Client: What is the target?

Consultant: It is a protein from the Telluria group of bacteria, annotated as containing a putative pyridoxamine 5'-phosphate oxidase domain.

Client: Here is its sequence, which may cover just one domain: MSAPTLDPGQIAFMRSGVSISVASCDRNGMPQLVRAIGCRVSDDGRRVTVFVPEKKSQAVQRDIFATGAIAVAFTQPSTHRTMQLKSRDARVSALQPDDVQLVEAYRDAFVAEVGAIGFREAMVRTLLSCLPEELVALSFCPSEAYSQTPGPNAGKKLEAGE

And here is the starting nanobody, numbered sequentially along the chain: QVQLQESGGGLVQPGGSLRLSCAASGSIFNIVNMGWYRQTPGNQRELVATIFSGGFTYYADSLKGRFTISRENAENTVYLQMNSLKPEDTAIYYCKYRGYSRDSPITHYWGQGTQVTVSS

Computed backbone of the complex, before any changes:
């Protein structure tokens, strides 16, 4: 099975101030959702890590342990441009030394992004708050990638080099 | 079954130093971070410092510069060096480990606590 490879433009979008939604499901298909507060992509573009607050993600963590199933949507709030990644190999992983700083950089980027459409910085920083000792890393290798941006490419499966 | 045991607490004069240690009995797989919290009567536990498995450290803002967290290379022991102690540092100090396994979400392990009293 050939997994999609993320290109530099896709990686830049994922690392920008986009809204990041993480979905999981249990063995019966019952879904759970949590907001992520940042994303890291491996140098080879094949492994994605998202960061979630521990207390808000307990149900997602249990689902991921049971099924490995994950879907992550990256949405630019100003344009509704959206990219979705799916996998069945998700797991909780270790934080890397720079991850706390990466999460801080993400907060700054998201504040800037939604500030342009009228959201107050203090409200956004409260939404994204998480003590460093409460961060959880969820790691996976995407097996599917999709565009959900409104327009002629809506729902189009993404391939390497597009 | 994992048990955490703190040591190194006690009575010290203002300006003095103490070194707390915390050792785990039993196996903790996939340690995410280890740290220290403290609690005064009538208050919730508050973070003092944490060290992540990759070496990153984080301190409560009011304590930075006086307290240093570190770990042994064997990874089951965490230390808190407390210098320039003040009477307001009087509290019960708890160690906490956070870890995970393939069978469960992240689990918190707490020690029993060790009393630190800063008084003349």
């Amino acid at each position: 099975m050939s997994a999609p490879t993320l290109d530099p433009g896709q990686i830049a979008f994922m690392r920008s101030g986009v809204s990041i939604s993480v979905a999981s499901c249990d063995r019966n298909g019952m879904p759970q959702l949590v907001r992520a507060i940042g994303c890291r992509v491996s140098d080879d573009g094949r492994r994605v890590t998202v960061f979630v607050p521990e207390k808000k993600s307990q149900a997602v963590q249990r689902d991921i342990f049971a099924t490995g199933a994950i879907a992550v949507a990256f949405t630019q709030p100003s344009t509704h441009r959206t990219m979705q990644l799916k996998s069945r190999d998700a797991r909780v992983s270790a934080l890397q030394p720079d991850d706390v700083q990466l999460v801080e950089a993400y907060r700054d980027a998201f504040v800037a992004e939604v500030g342009a459409i009228g959201f107050r910085e203090a409200m956004v920083r409260t939404l994204l708050s998480c003590l460093p000792e409460e961060l959880v890393a969820l790691s996976f290798c995407p097996s599917e990638a999709y565009s959900q941006t409104p327009g002629p490419n809506a729902g189009k499966k993404l391939e390497a080099g597009e | 079954q994992v048990q955490l045991q703190e040591s190194g607490g006690g009575l010290v004069q203002p300006g003095g130093s103490l070194r707390l240690s915390c050792a785990a009995s039993g196996s903790i797989f996939n340690i995410v971070n280890m740290g220290w919290y403290r609690q005064t009567p009538g208050n919730q536990r508050e973070l003092v410092a944490t060290i992540f498995s990759g070496g990153f450290t984080y301190y409560a803002d009011s304590l930075k510069g006086r307290f240093t967290i570190s770990r042994e290379n064997a990874e089951n022991t965490v230390y808190l060096q407390m210098n320039s102690l003040k009477p307001e540092d009087t509290a019960i100090y708890y160690c906490k480990y956070r870890g995970y396994s393939r069978d469960s979400p992240i689990t918190h392990y707490w020690g029993q606590g060790t009393q630190v009293t800063v008084s003349s």

Where does it sit?

Consultant: On a site comprising target residues Val92 to Pro97, Val100, Pro132 to Val136, and the helical Glu54, Gln61, Arg62 and Phe65. All structures and binding effects here are model predictions, not experimental findings. The best design so far is the parent for each step.

Client: What does Phe52Tyr + Arg98Tyr + Arg102Asp do to the binder?

Consultant: Phe52 packs against the target's Leu95, Pro132 and Glu133, while Arg102 grazes its Phe65. Arg98 forms a salt bridge with target Glu54, touches Glu134 and hydrogen-bonds to the backbone of Glu133 and Leu135. Computed binding goes down sharply, leaving no reliable pose. Losing the Arg98 network is a plausible cause, but the substitutions cannot be separated.

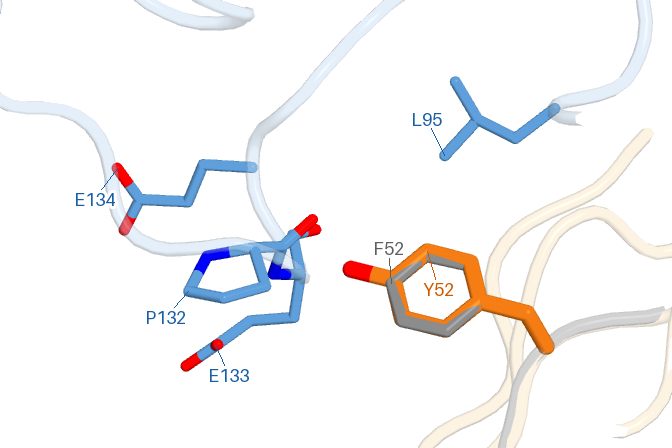
Phe52Tyr laid onto the parent's pose, with the old side chain gray, the new one orange and target Leu95, Pro132, Glu133 and Glu134 blue. The close-ups each come from a single predicted structure, whose polar contacts are dashed; the text goes by what most predictions agree on, which may be fewer bonds.

Client: What about Ile106Arg?

Consultant: Ile106 rests against target Glu54, Val92 and Val136, and its backbone hydrogen-bonds to Gln61. The variant is a much poorer predicted binder and cannot be placed confidently. Despite the nearby glutamate, a long, charged side chain probably fits badly against two valines.

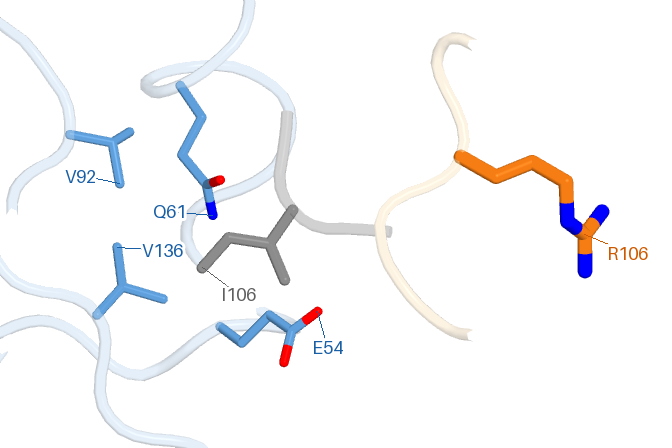
Ile106Arg laid onto the parent's pose, beside target Glu54, Gln61, Val92 and Val136.

Client: And Tyr100His?

Consultant: The binder's Tyr100 lies against target Val92 and Ser93. Histidine ranks lower, and its pose is uncertain. The smaller ring may give up that packing without finding another partner.

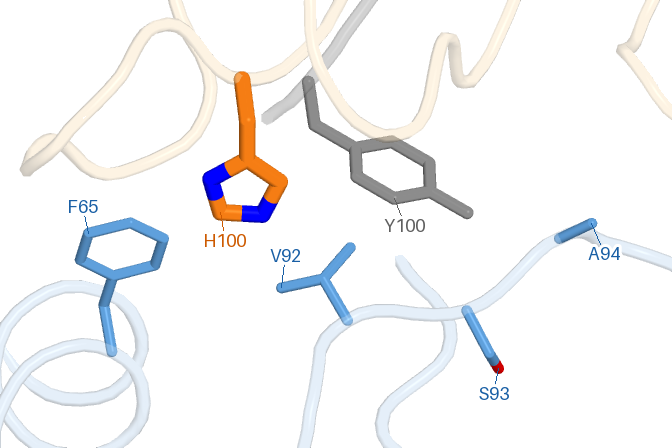
Tyr100His near target Phe65, Val92, Ser93 and Ala94.

Client: How does Thr50Leu + Ser101Gln + Asp103Met fare?

Consultant: Thr50 touches target Glu133, while Ser101 and Asp103 only brush Phe65. This is a large predicted loss, with no dependable pose. Leucine might crowd the charged Glu133, though either of the other substitutions could contribute.

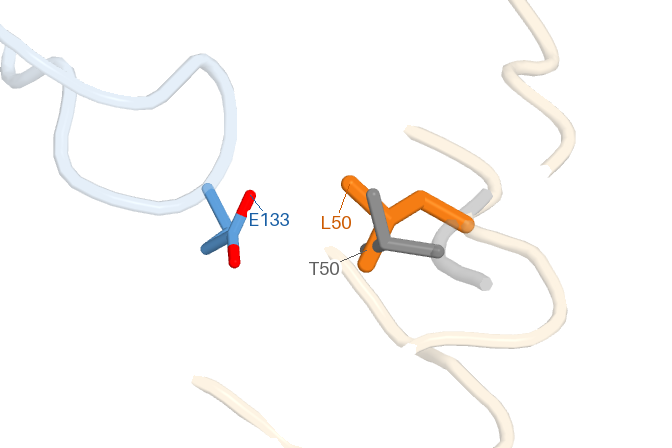
Thr50Leu beside target Glu133.

Client: What about Asp103Glu alone?

Consultant: Asp103 has just that faint contact with target Phe65. Computed binding is about the same, so the parent stays. Glutamate keeps the charge and also only skims the ring.

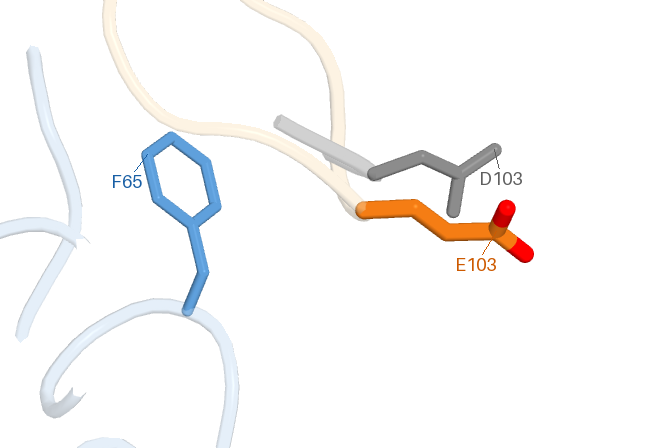
Asp103Glu near target Phe65.

Client: What happens with Ile106His?

Consultant: It replaces the isoleucine nestled against target Glu54, Val92 and Val136. The result is a predicted loss, though smaller than with arginine, and no convincing pose emerges. Both substitutions suggest that this spot prefers a compact, nonpolar side chain.

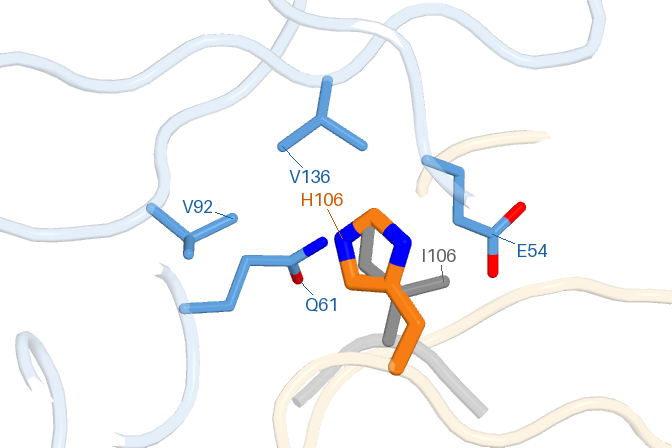
Ile106His among target Glu54, Gln61, Val92 and Val136.

Client: And Phe52Trp + Tyr100Leu + Arg102Tyr?

Consultant: Phe52 covers target Leu95, Pro132 and Glu133, Tyr100 meets Val92 and Ser93, and Arg102 hardly reaches Phe65. The combination ranks far lower, without a trustworthy pose. Tryptophan may be too bulky there, but no variant tests it alone.

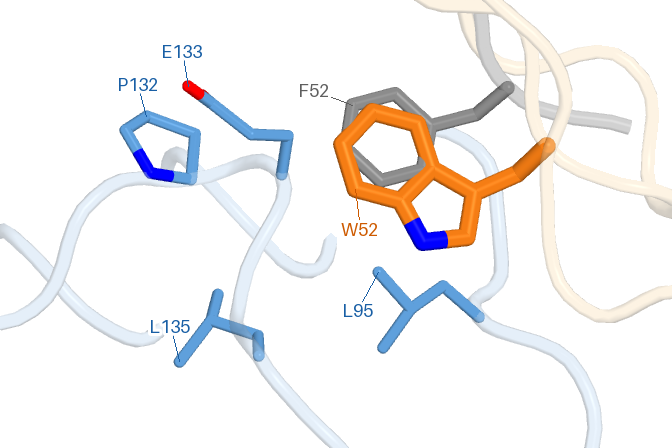
Phe52Trp beside target Leu95, Pro132, Glu133 and Leu135.

Client: How about Gly54Val?

Consultant: The binder's Gly54, in CDR2, makes only glancing contact with target Pro97. Computed binding goes down and the placement becomes uncertain. A branched side chain could crowd the target or strain this binder loop.

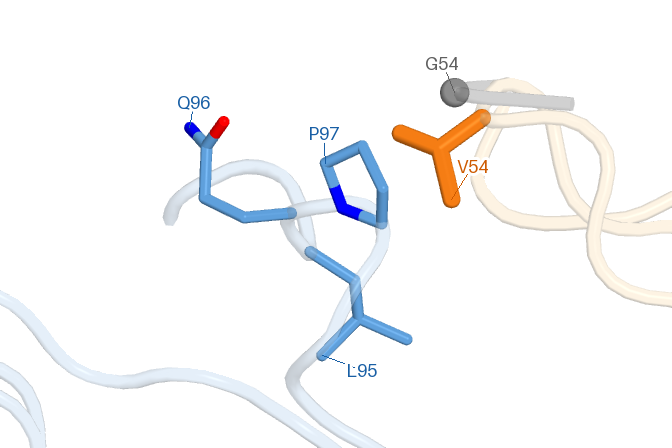
Gly54Val near target Leu95, Gln96 and Pro97.

Client: What does Val32Tyr do?

Consultant: Val32, in CDR1, has no consistent contact with the target. The variant is a better predicted binder and becomes the parent. Tyr32 packs against target Ser93, Leu95 and Val136 and hydrogen-bonds to the backbone of Ser93 and Ala137. Its length and hydroxyl apparently let it engage a surface beyond valine's reach.

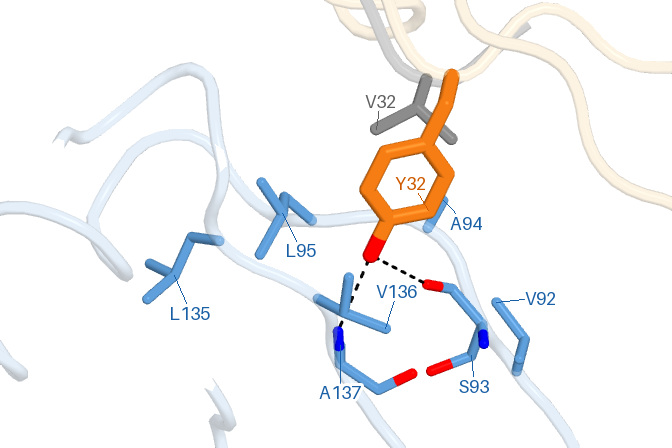
Val32Tyr with target Val92 to Leu95 and Leu135 to Ala137.

Client: And Asp103Glu on this parent?

Consultant: Asp103 still just grazes target Phe65. The ranking is essentially unchanged, and the substitution is not kept. Glu103 makes no lasting contact, suggesting that this position contributes little directly.

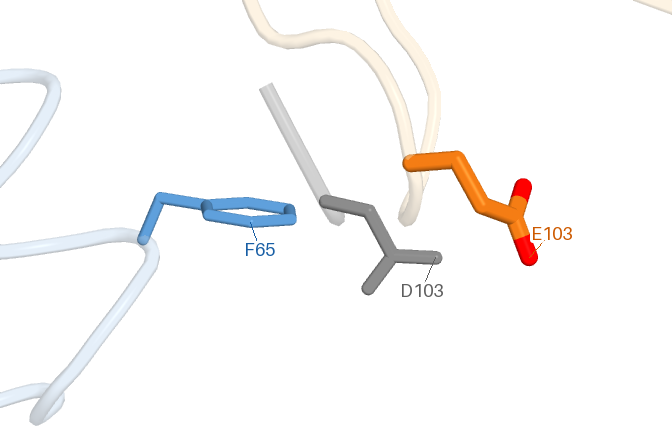
Asp103Glu with target Phe65.

Client: What about Phe52Thr?

Consultant: The Phe52 ring spans target Leu95, Pro132 and Glu133. This brings a large predicted loss, and no pose is well supported. Threonine is probably too small to cover that patch.

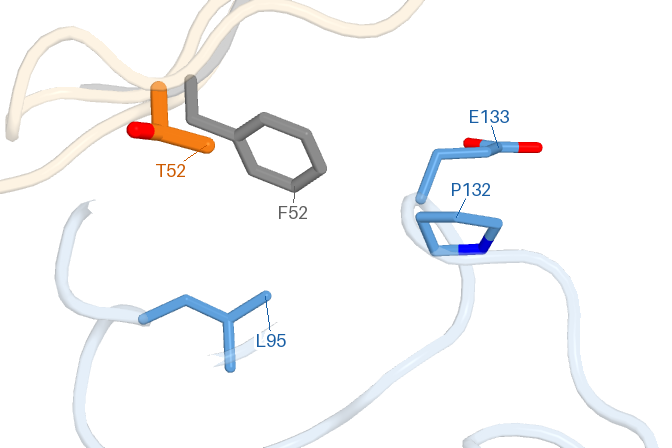
Phe52Thr beside target Leu95, Pro132 and Glu133.

Client: How does Tyr32Ile compare?

Consultant: Tyr32 contacts target Ser93, Leu95 and Val136 and hydrogen-bonds to the target backbone. Isoleucine ranks lower. It scarcely reaches Leu95, and a new hydrogen bond from the binder's Tyr100 to the target's Ala94 backbone does not compensate. As with valine, hydrophobicity without reach seems insufficient.

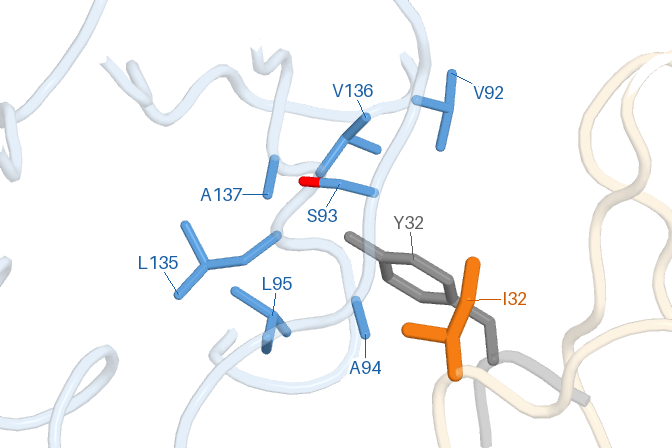
Tyr32Ile with target Val92 to Leu95 and Leu135 to Ala137.

Client: And Arg98Tyr + Ser104Asp + Ile106Phe?

Consultant: Arg98 and Ile106 both meet target Glu54, the former through its salt bridge, while Ser104 brushes Phe65. The variant is a far poorer predicted binder, with no credible pose. Removing a positive charge and adding a negative one likely suits this acidic region badly, and phenylalanine may crowd the valines. Their separate effects are unknown.

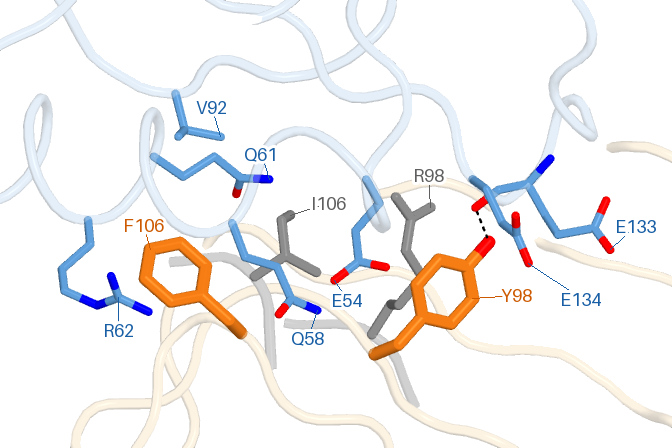
Ile106Phe and Arg98Tyr near target Glu54, Gln58, Gln61, Arg62, Val92, Glu133 and Glu134.

Client: What about Gly54Ala + Tyr58Arg + Asp103Glu?

Consultant: In this parent, Gly54 has no stable contact, Tyr58 leans on target Pro132, and Asp103 skims Phe65. Computed binding goes up substantially, and all three are carried forward. Arg58 keeps the Pro132 contact and adds a salt bridge to target Glu133, to which the binder's Thr50 now hydrogen-bonds. Ala54 meets target Gln96, perhaps fitting where valine is too bulky, and the binder's Ile31 reaches Ser93 and Ala94. Glu103 still only grazes Phe65. The charge pairing is an appealing explanation, but neither Arg58 nor Ala54 is tested alone.

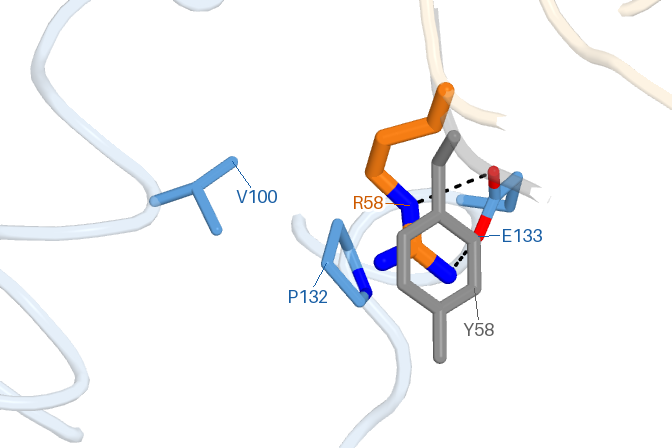
Tyr58Arg beside target Val100, Pro132 and Glu133.

Client: What does Phe56Tyr do?

Consultant: Phe56 now lies along target Leu95, Gln96 and Pro97. The tyrosine variant ranks much lower. Its ring contacts target Pro97 and Val100 instead, and the binder's Ala54 shifts from Gln96 to Pro97. The added hydroxyl may push the ring off its seat, though that modest shift does not fully explain so large a drop.

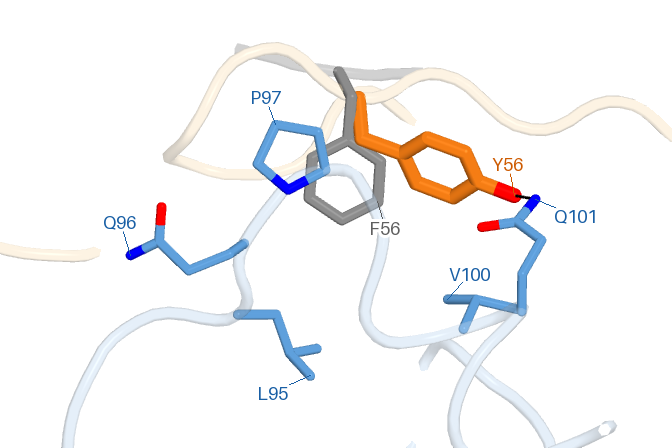
Phe56Tyr with target Leu95, Gln96, Pro97, Val100 and Gln101.

Client: And Tyr100Gln?

Consultant: Here the binder's Tyr100 touches target Val92 and hydrogen-bonds to the Ser93 backbone. This is a predicted gain, and it is kept. Gln100 packs against target Phe65, while Tyr32 settles against Val92, Ser93 and Ala94. Ile31 loses its contacts, and Ala54 leaves Gln96. Flexible glutamine may make room for Tyr32 while finding its own partner. Histidine's loss comes on a parent without Tyr32, so the two are not directly comparable.

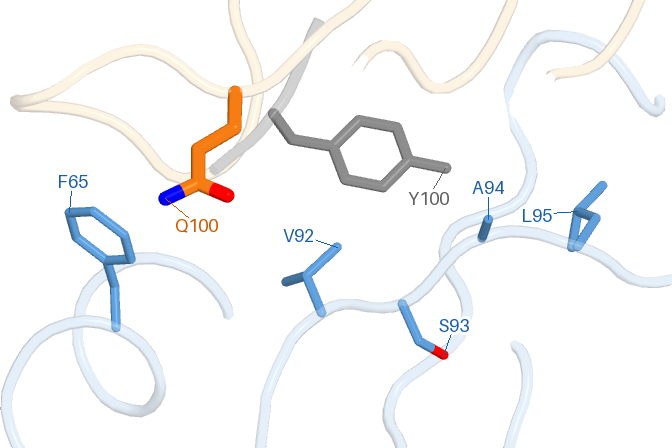
Tyr100Gln near target Phe65 and Val92 to Leu95.

Client: Which design is best overall?

Consultant: The one carrying Val32Tyr + Gly54Ala + Tyr58Arg + Tyr100Gln + Asp103Glu. It is a far better predicted binder than the start, with a confidently modelled interface.

Its sequence is: QVQLQESGGGLVQPGGSLRLSCAASGSIFNIYNMGWYRQTPGNQRELVATIFSAGFTRYADSLKGRFTISRENAENTVYLQMNSLKPEDTAIYYCKYRGQSRESPITHYWGQGTQVTVSS

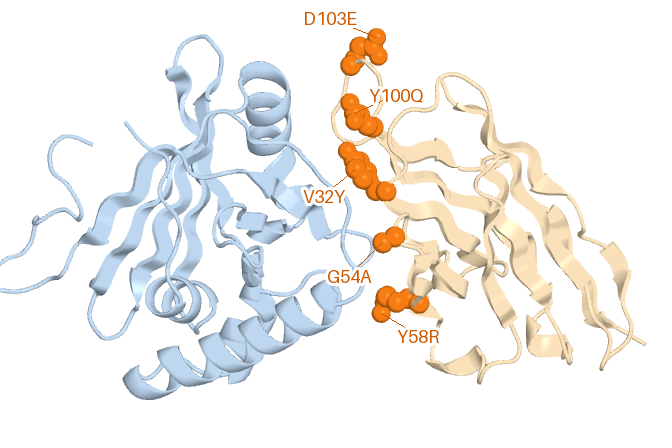
The final complex, with the target pale blue, the binder pale orange and side chains differing from the start as orange spheres.

Client: So what does this target want from a binder?

Consultant: The predictions favor positive and polar partners for its glutamates. The binder's Arg98 and His108 engage target Glu54, while Arg58 and Thr50 engage Glu133, although none is changed in isolation.

They also favor closely fitted packing on the binder's side: phenylalanine at 52 and 56 against the target's Leu95 and nearby prolines, isoleucine at 106 against Val92 and Val136, and tyrosine at 32 reaching the loop around Ser93. Binder position 54 seems to need a small residue, glutamine suits 100 alongside Tyr32, and 103 accepts either acidic residue.

They argue against shrinking Phe52 to threonine, adding a hydroxyl to Phe56, putting arginine or histidine at 106, valine at 54 or a short aliphatic residue at 32. Replacing Arg98 also looks risky, though that evidence comes only from combined substitutions.